# Nanobody variants against a sea urchin MAM domain-containing protein

The target was a MAM domain-containing protein from Strongylocentrotus purpuratus.

Target sequence: MFTPGWEVREGASTNPYTGPPGGYDPSGEAIGNYTYVSSHGKLDRAMAELESLTYQESGALCSINFFYYMNGTDTGTLTLSVAMDNQRYPIWQRLGSQAARWIDEVILLRSMPLPFQIVFKATMTGGSEGDIALDNIQLLDCSPDHVAPSCSPNSYFECTNLECIPKENLCDLRPDCLFGEDEQP

Starting nanobody, numbered sequentially along the chain: QVQLVESGGGLVQAGGSLRLSCAASGRTSNINAVGWFRQAQGKEREFVATINYLADNTYYTNSVKGRFTISRDDATNTVYLQMNSLKPEDTAIYYCAAAGTGYAYPLRSEREYDYWGQGTQVTVSS

The two are predicted to dock like this:
Amino acid sequence: MFTPGWEVREGASTNPYTGPPGGYDPSGEAIGNYTYVSSHGKLDRAMAELESLTYQESGALCSINFFYYMNGTDTGTLTLSVAMDNQRYPIWQRLGSQAARWIDEVILLRSMPLPFQIVFKATMTGGSEGDIALDNIQLLDCSPDHVAPSCSPNSYFECTNLECIPKENLCDLRPDCLFGEDEQP
Amino acid sequence: QVQLVESGGGLVQAGGSLRLSCAASGRTSNINAVGWFRQAQGKEREFVATINYLADNTYYTNSVKGRFTISRDDATNTVYLQMNSLKPEDTAIYYCAAAGTGYAYPLRSEREYDYWGQGTQVTVSS
């Protein structure tokens, strides 16, 4: 895993007004390690990326679970992307200061029959109260399906990740493509 | 900690136009999407339109495509819904809503929006 700009830390940040008191723990104690981007000495729009190993494929129930901590008056942006085919597709982001606690996030990645990586990117604002932290990053239920359904061209739209969504029922409660490419225009 | 205030509603004749405004205040830098929903008397609240900040795109429910336009003005933290060719079926309370989480796909469900305005009445007479 290549992590330029992300650091492993135990205990509170050097600035008491930003960053977690320690790693995420289900007990509520601030114990263990976490990874973070320190806002100390960073310029505005400085970026740090955290890239996973390459996964060969995933099944329909594949999801990513992670905890994030974003508290401080200078907090920038945390973006989650899928890197596939030498391109990066943003799928989730949070901007600015959140609650002063570890926040649990689960995102459905669905079927990806092509190799992909998960990328977290922190974008800093240049202030000193903007640490961004991650802990407990996990992929869940990602075993591939044995046979991916083929897209019937008359009834289905084929997403960039090769997922098929029905064309005729694109209203109410239908999942769109994960990358948004099935949008109205 | 985002507050939303709708304005621009009122009474209009069928075929007319209105522009709704959704002014945001508070932690407006935390907004990743703004949507419009509407609730006619005796019906469930339904999705109308959304502007998605992550993918920088707009989406509309089928019954308003081509007639309604959602846009934003970042300098004033305001999102607009321009409603043209209004029909009596468009009569409803219109709500704006903002999401703190950004996704690439359109946020069409109420559950995806964290902050809500109080609503503004739009009445289209025949």
């Amino acid at each position: 895993m290549f992590t330029p700009g992300w650091e492993v830390r135990e205990g509170a940040s050097t600035n008491p007004y930003t960053g977690p008191p320690g790693g995420y723990d289900p007990s509520g104690e601030a114990i263990g390690n976490y990874t973070y981007v320190s806002s100390h000495g960073k310029l505005d729009r400085a970026m740090a990326e955290l890239e996973s190993l390459t996964y060969q494929e995933s099944g329909a129930l594949c999801s990513i679970n992670f905890f994030y901590y974003m508290n401080g008056t200078d907090t920038g942006t945390l973006t989650l992307s899928v890197a596939m085919d030498n391109q990066r597709y943003p799928i989730w982001q949070r901007l600015g200061s959140q609650a002063a606690r570890w926040i649990d996030e689960v995102i459905l990645l669905r079927s990806m029959p092509l190799p992909f990586q998960i990328v977290f990117k922190a974008t800093m604002t240049g202030g000193s109260e903007g640490d961004i932290a991650l802990d407990n990053i996990q992929l869940l239920d990602c075993s591939p399906d044995h046979v991916a359904p083929s897209c019937s061209p008359n009834s289905y739209f084929e997403c960039t990740n090769l997922e098929c969504i029905p064309k005729e029922n694109l209203c109410d409660l239908r999942p769109d493509c994960l990358f948004g490419e099935d949008e109205q225009p | 900690q985002v507050q939303l205030v709708e304005s621009g509603g009122g009474l209009v004749q069928a075929g007319g136009s209105l522009r709704l405004s959704c002014a945001a205040s508070g932690r407006t830098s935390n907004i990743n999407a703004v949507g419009w929903f509407r609730q006619a008397q005796g019906k469930e609240r339904e999705f109308v339109a959304t502007i998605n900040y992550l993918a920088d795109n707009t989406y509309y429910t089928n019954s308003v495509k081509g007639r309604f336009t959602i846009s934003r003005d970042d300098a004033t933290n305001t999102v607009y819904l321009q409603m043209n060719s209004l029909k009596p079926e468009d009569t409803a309370i219109y709500y704006c809503a903002a999401a703190g989480t950004g996704y690439a796909y359109p946020l069409r469900s109420e559950r995806e929006y964290d902050y809500w305005g109080q609503g503004t009445q739009v009445t289209v007479s025949s």

All structures and binding changes described here were computational predictions, not laboratory measurements.

## 1. N57K

For N57K, predicted binding to the target was higher than for the starting design. N57, in the binder's CDR2, had made no consistent contact, whereas the longer lysine just reached target G180 and E181. Elsewhere, binder N32 gained contact with target L95, and binder Y59 lost contact with target Q184.

A positive charge may suit this acidic target loop, although no salt bridge appeared. The variant became the parent, the best design so far and the basis for further substitutions.

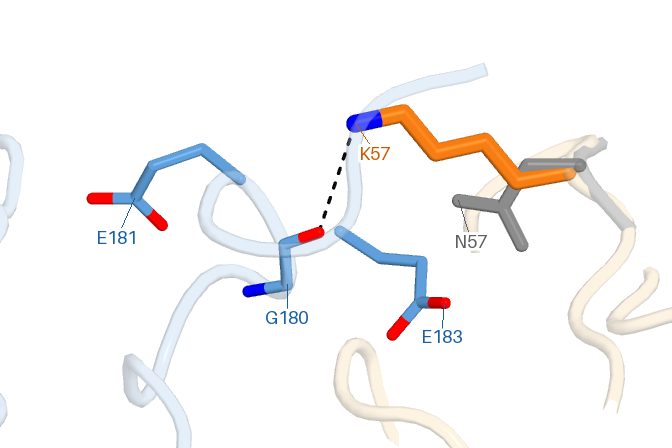
N57K near target G180, E181 and E183, with the old side chain in gray, the new one in orange and target residues in blue. Dashes in these pictures mark polar contacts in a single prediction; the text goes by what most predictions agree on, which may be fewer bonds.

## 2. R108H

With R108H, predicted binding moved sharply downward. In the parent, CDR3 residue R108 formed salt bridges with target D176 and E183. The histidine variant could not be placed on the target with confidence.

Histidine is shorter than arginine and mostly uncharged at neutral pH, so it probably could not bridge the two carboxylates. R108 was retained.

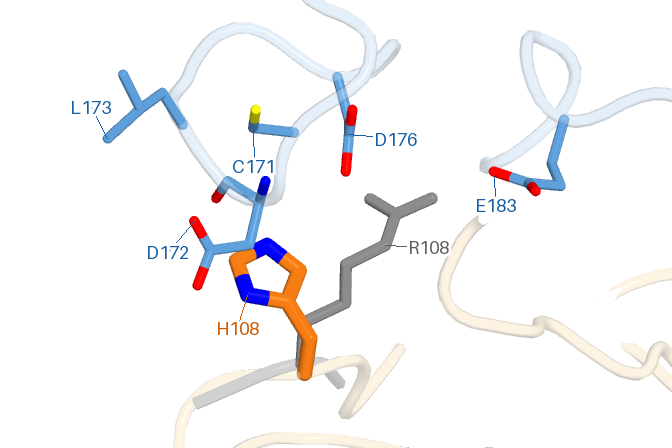
R108H, with the variant laid onto the parent's pose, near target C171, D172, L173, D176 and E183.

## 3. Y59H

As a result of Y59H, predicted affinity decreased. The CDR2 tyrosine had rested against target E183, while histidine made no lasting contact. The hydrogen bond between binder Y103 and target E105 also disappeared.

The smaller ring may have lacked the reach to cover E183. The parent kept its tyrosine.

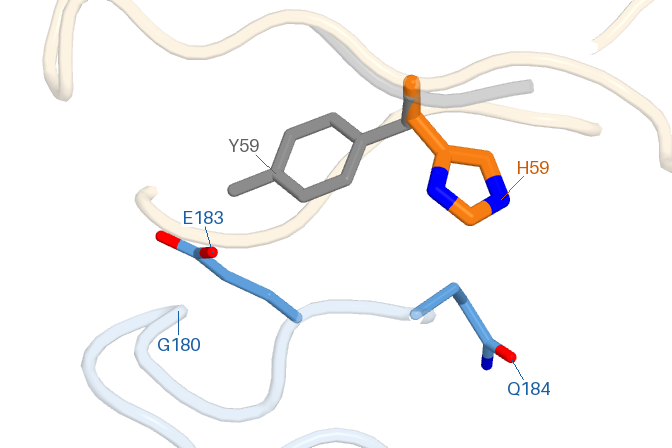
Y59H beside target G180, E183 and Q184.

## 4. T101Q/Y105M

T101Q/Y105M was predicted to make the nanobody bind much worse. Both positions lie in CDR3. T101 had nestled against target W92 and R94 and hydrogen-bonded to R94, while Y105 had only grazed target R110, D176, C177, L178 and G180. No reliable binding mode emerged for the variant.

Glutamine may have been too long for the threonine's site, and methionine removed an aromatic ring, but the two effects could not be separated. Neither substitution was kept.

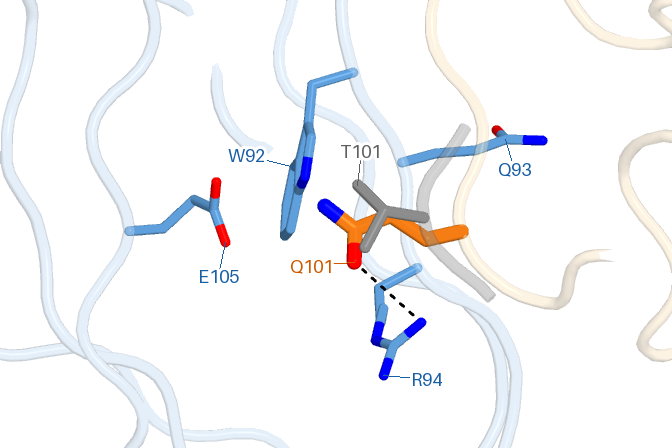
T101Q near target W92, Q93, R94 and E105.

## 5. A104P

A104P was expected to weaken the complex greatly. The CDR3 alanine had sat against target F179, and with proline the nanobody's position became uncertain.

A methyl group offers a compact nonpolar contact to a phenyl ring. Proline adds bulk and restricts the backbone, either of which could have spoiled that fit. The parent was unchanged.

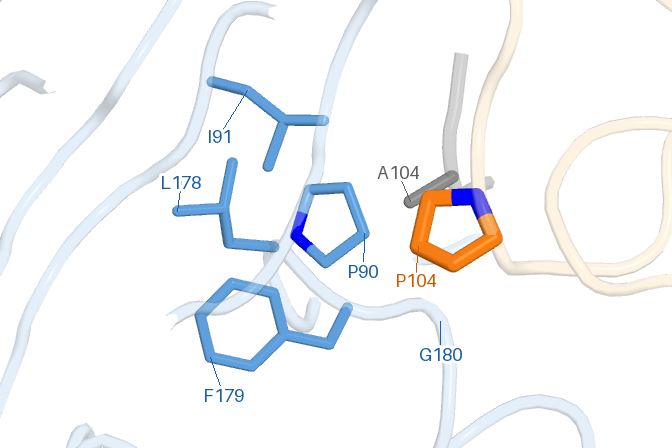
A104P among target P90, I91, L178, F179 and G180.

## 6. G102S

Given G102S, the variant was expected to fall far short of the parent in binding. G102, in CDR3, had formed a main-chain hydrogen bond with the backbone of Q93, on a target strand. The serine variant yielded no dependable complex.

Serine has the same backbone bonding groups, so the likely problem was the added side chain. Glycine permits close approach and backbone angles that other residues adopt poorly. G102 stayed.

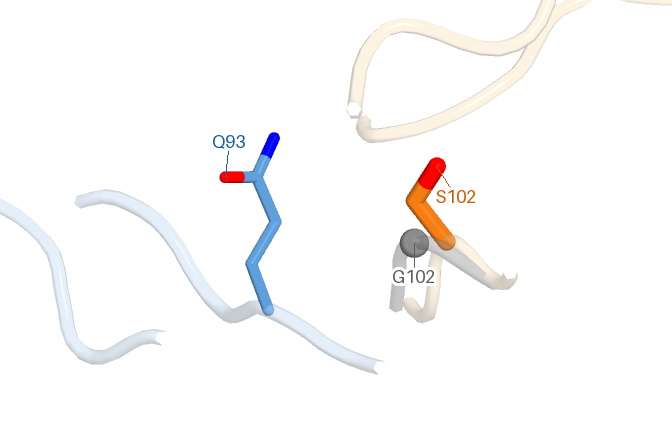
G102S next to target Q93.

## 7. T101L/Y103L

For T101L/Y103L, modelled binding was lower than the parent's. Binder L101 only brushed target W92, Q93, R94 and E105, losing the threonine's close fit and its hydrogen bond to R94. Its CDR3 neighbor L103 still lay against target W92 but lacked the tyrosine's hydrogen bond to E105. Binder Y105 gained contact with target L178.

Each substitution removed a hydroxyl, and the lost polar contacts may have outweighed the new nonpolar one. The pair was dropped, with the share of each unresolved.

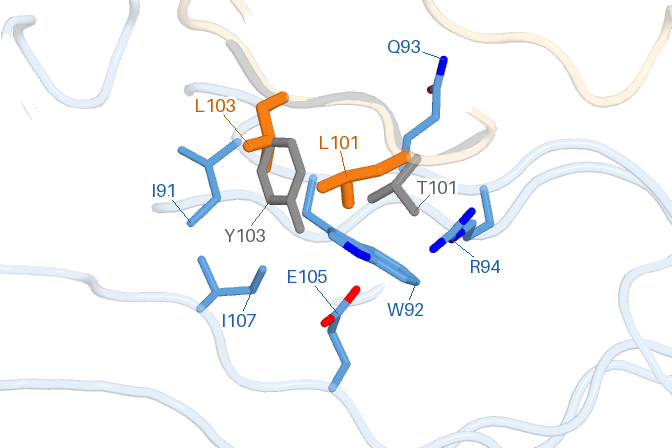
T101L/Y103L near target I91, W92, Q93, R94, E105 and I107.

## 8. P106R

With P106R, the direction of predicted binding was steeply downward. This CDR3 proline had leaned against target D176, and the arginine variant found no well-defined placement.

Arginine might seem a natural partner for aspartate, but binder R108 already paired with D176. Proline's compact ring may instead have held the loop in a shape that suited the site. It was retained.

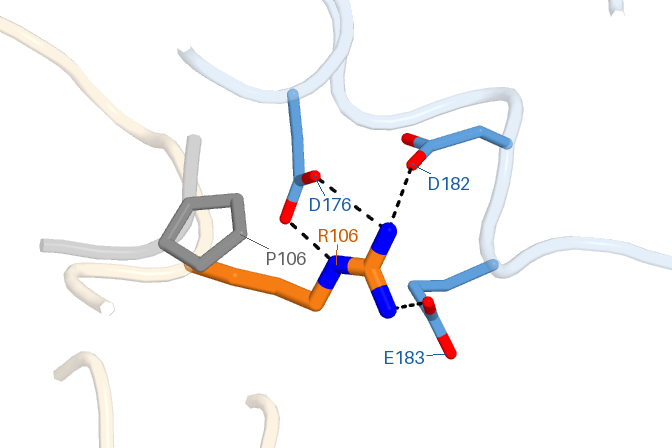
P106R near target D176, D182 and E183.

## 9. N30D

Predicted affinity fell as a result of N30D. In CDR1, N30 had hydrogen-bonded to the backbone of target S97, whereas aspartate only skimmed target L95, G96 and S97. Binder N32 also lost its contact with L95.

The two side chains are similar in size, but aspartate carries a charge and lacks the amide's hydrogen-bond donor. That difference probably loosened CDR1 from this target loop, and the substitution was discarded.

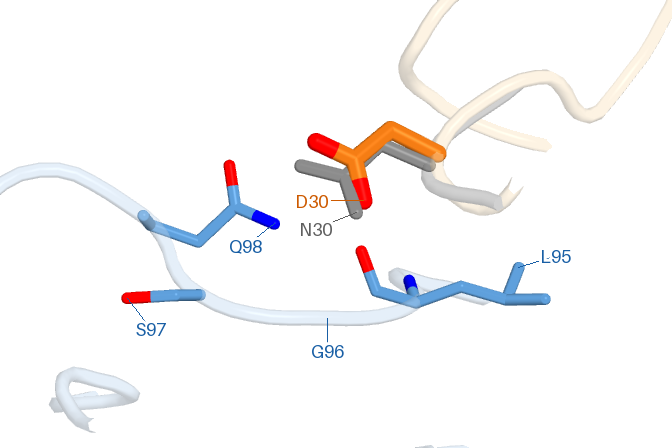
N30D beside target L95, G96, S97 and Q98.

## 10. G102Y/R108N

G102Y/R108N made the nanobody a much poorer predicted binder. The parent's G102 had bonded to the backbone of target Q93, and its R108 had paired with target D176 and E183. The variant's orientation on the target was left unresolved.

A bulky ring in place of glycine and a short, neutral amide in place of arginine could each have been enough, given the earlier single substitutions. Neither was carried forward.

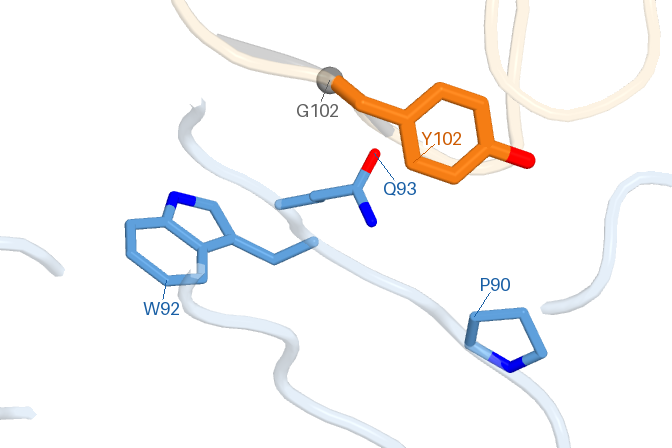
G102Y near target P90, W92 and Q93.

## 11. T28A/I31V

T28A/I31V was expected to strengthen the complex. Both substitutions shortened CDR1 side chains. Neither T28 nor A28 made steady contact with the target, and V31, like I31, had only marginal contact with target L95. Their neighbor N30, however, now settled against L95.

The smaller residues may have let CDR1 seat better, though the contacts did not show which substitution mattered. This variant, which still carried N57K, became the parent.

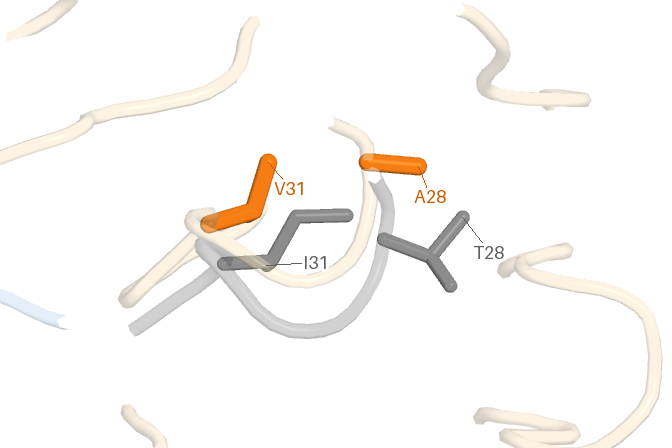
T28A/I31V, with no target residue close enough to be drawn.

## 12. Y103L/R111K

Given Y103L/R111K, the variant was expected to roughly equal the parent in binding. Binder L103 kept the tyrosine's contact with target W92, and in this parent Y103 had no hydrogen bond to target E105 to lose. At CDR3 position 111, neither arginine nor lysine engaged the target consistently. Binder T101 lost its close fit against target W92 and R94.

Leucine apparently supplied enough nonpolar surface for W92. This hinted that T101L had caused the decline in variant 7, although the backgrounds differed. With no predicted gain, the parent stood.

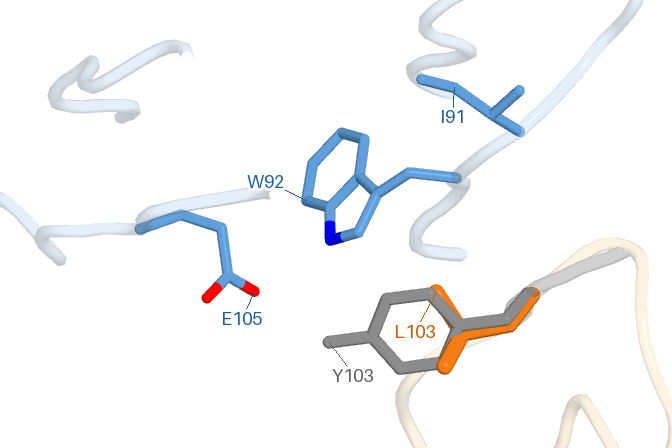
Y103L near target I91, W92 and E105.

## 13. T101E/R108D

For T101E/R108D, computed binding was far lower. Binder T101 had engaged target W92 and R94, while R108 had lain against target C171 and formed salt bridges with D176 and E183. No credible arrangement was obtained for the variant.

Aspartate at 108 would face two like charges, making repulsion a plausible cause. Any attraction between binder E101 and target R94 did not rescue the complex, and both substitutions were set aside.

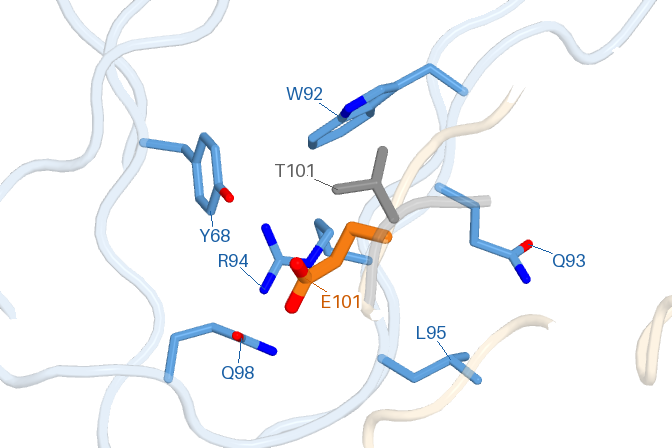
T101E, with the variant laid onto the parent's pose, near target Y68, W92, Q93, R94, L95 and Q98.

## 14. A104Q

A104Q sent predicted binding strongly downward. Glutamine still lay against target F179, as the binder's alanine had, so the contacts alone did not explain the loss.

Together with A104P, the result suggested a tight, nonpolar site with little room for anything larger than a methyl group. Alanine was kept.

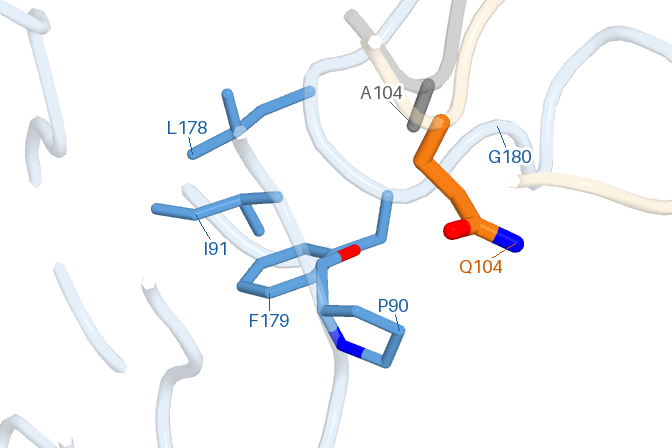
A104Q among target P90, I91, L178, F179 and G180.

## 15. T101V/G102S

As a result of T101V/G102S, expected affinity dropped sharply. In the parent, these adjacent CDR3 residues held target W92, Q93 and R94 through close contact and hydrogen bonds. The variant could not be positioned reliably.

Valine preserves threonine's shape without its hydroxyl, but G102S alone had already caused a large predicted loss, so the effect of T101V remained unknown. The parent was retained.

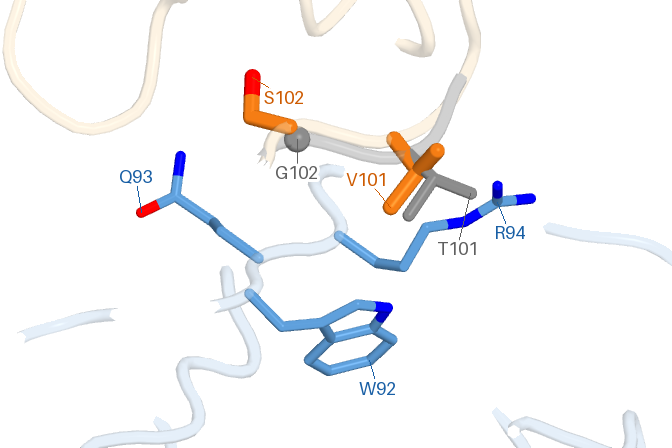
T101V/G102S beside target W92, Q93 and R94.

## Final design

The best design was variant 11, carrying T28A/I31V/N57K. Its predicted binding was far better than that of the starting nanobody, and its modelled interface was moderately confident.

Final sequence: QVQLVESGGGLVQAGGSLRLSCAASGRASNVNAVGWFRQAQGKEREFVATINYLADKTYYTNSVKGRFTISRDDATNTVYLQMNSLKPEDTAIYYCAAAGTGYAYPLRSEREYDYWGQGTQVTVSS

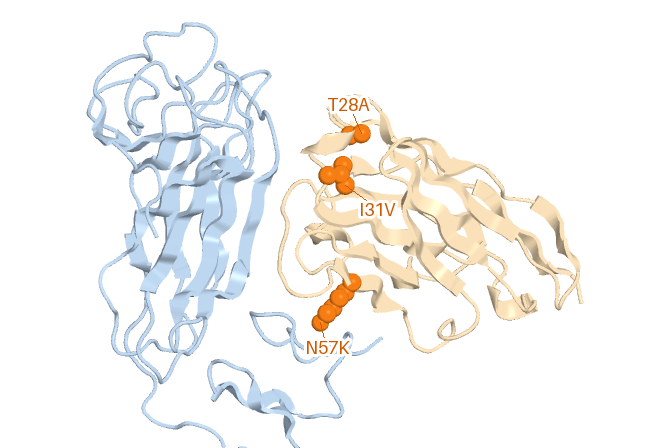
The final complex, with the target in pale blue, the binder in pale orange and side chains that differ from the start as orange spheres.

## What the target favored

Along the target's P90–R94 strand, the predictions favored glycine at binder position 102, bonded to the Q93 backbone. Binder G100 and T101 hydrogen-bonded to R94, and L54 covered P90 through Q93. Threonine appeared to suit 101, though it was never replaced alone. At 103, either tyrosine or leucine could meet W92.

At the target's acidic loop, the predictions favored binder R108 to bridge D176 and E183, supported by P106 and Y59, with a small A104 against F179. Lysine at 57 helped at the edge of this region. In CDR1, they favored neutral N30, which joined R27 in bonding to the target's S97 backbone, while N32 engaged Q93 and L95. The smaller A28/V31 pair was also preferred.

The changes to avoid, on these predictions, were a side chain at 102, added bulk at 104, loss of the proline at 106 or the arginine at 108, histidine at 59 and aspartate at 30. The predicted gains came from the rim of the interface, with the CDR3 core left intact.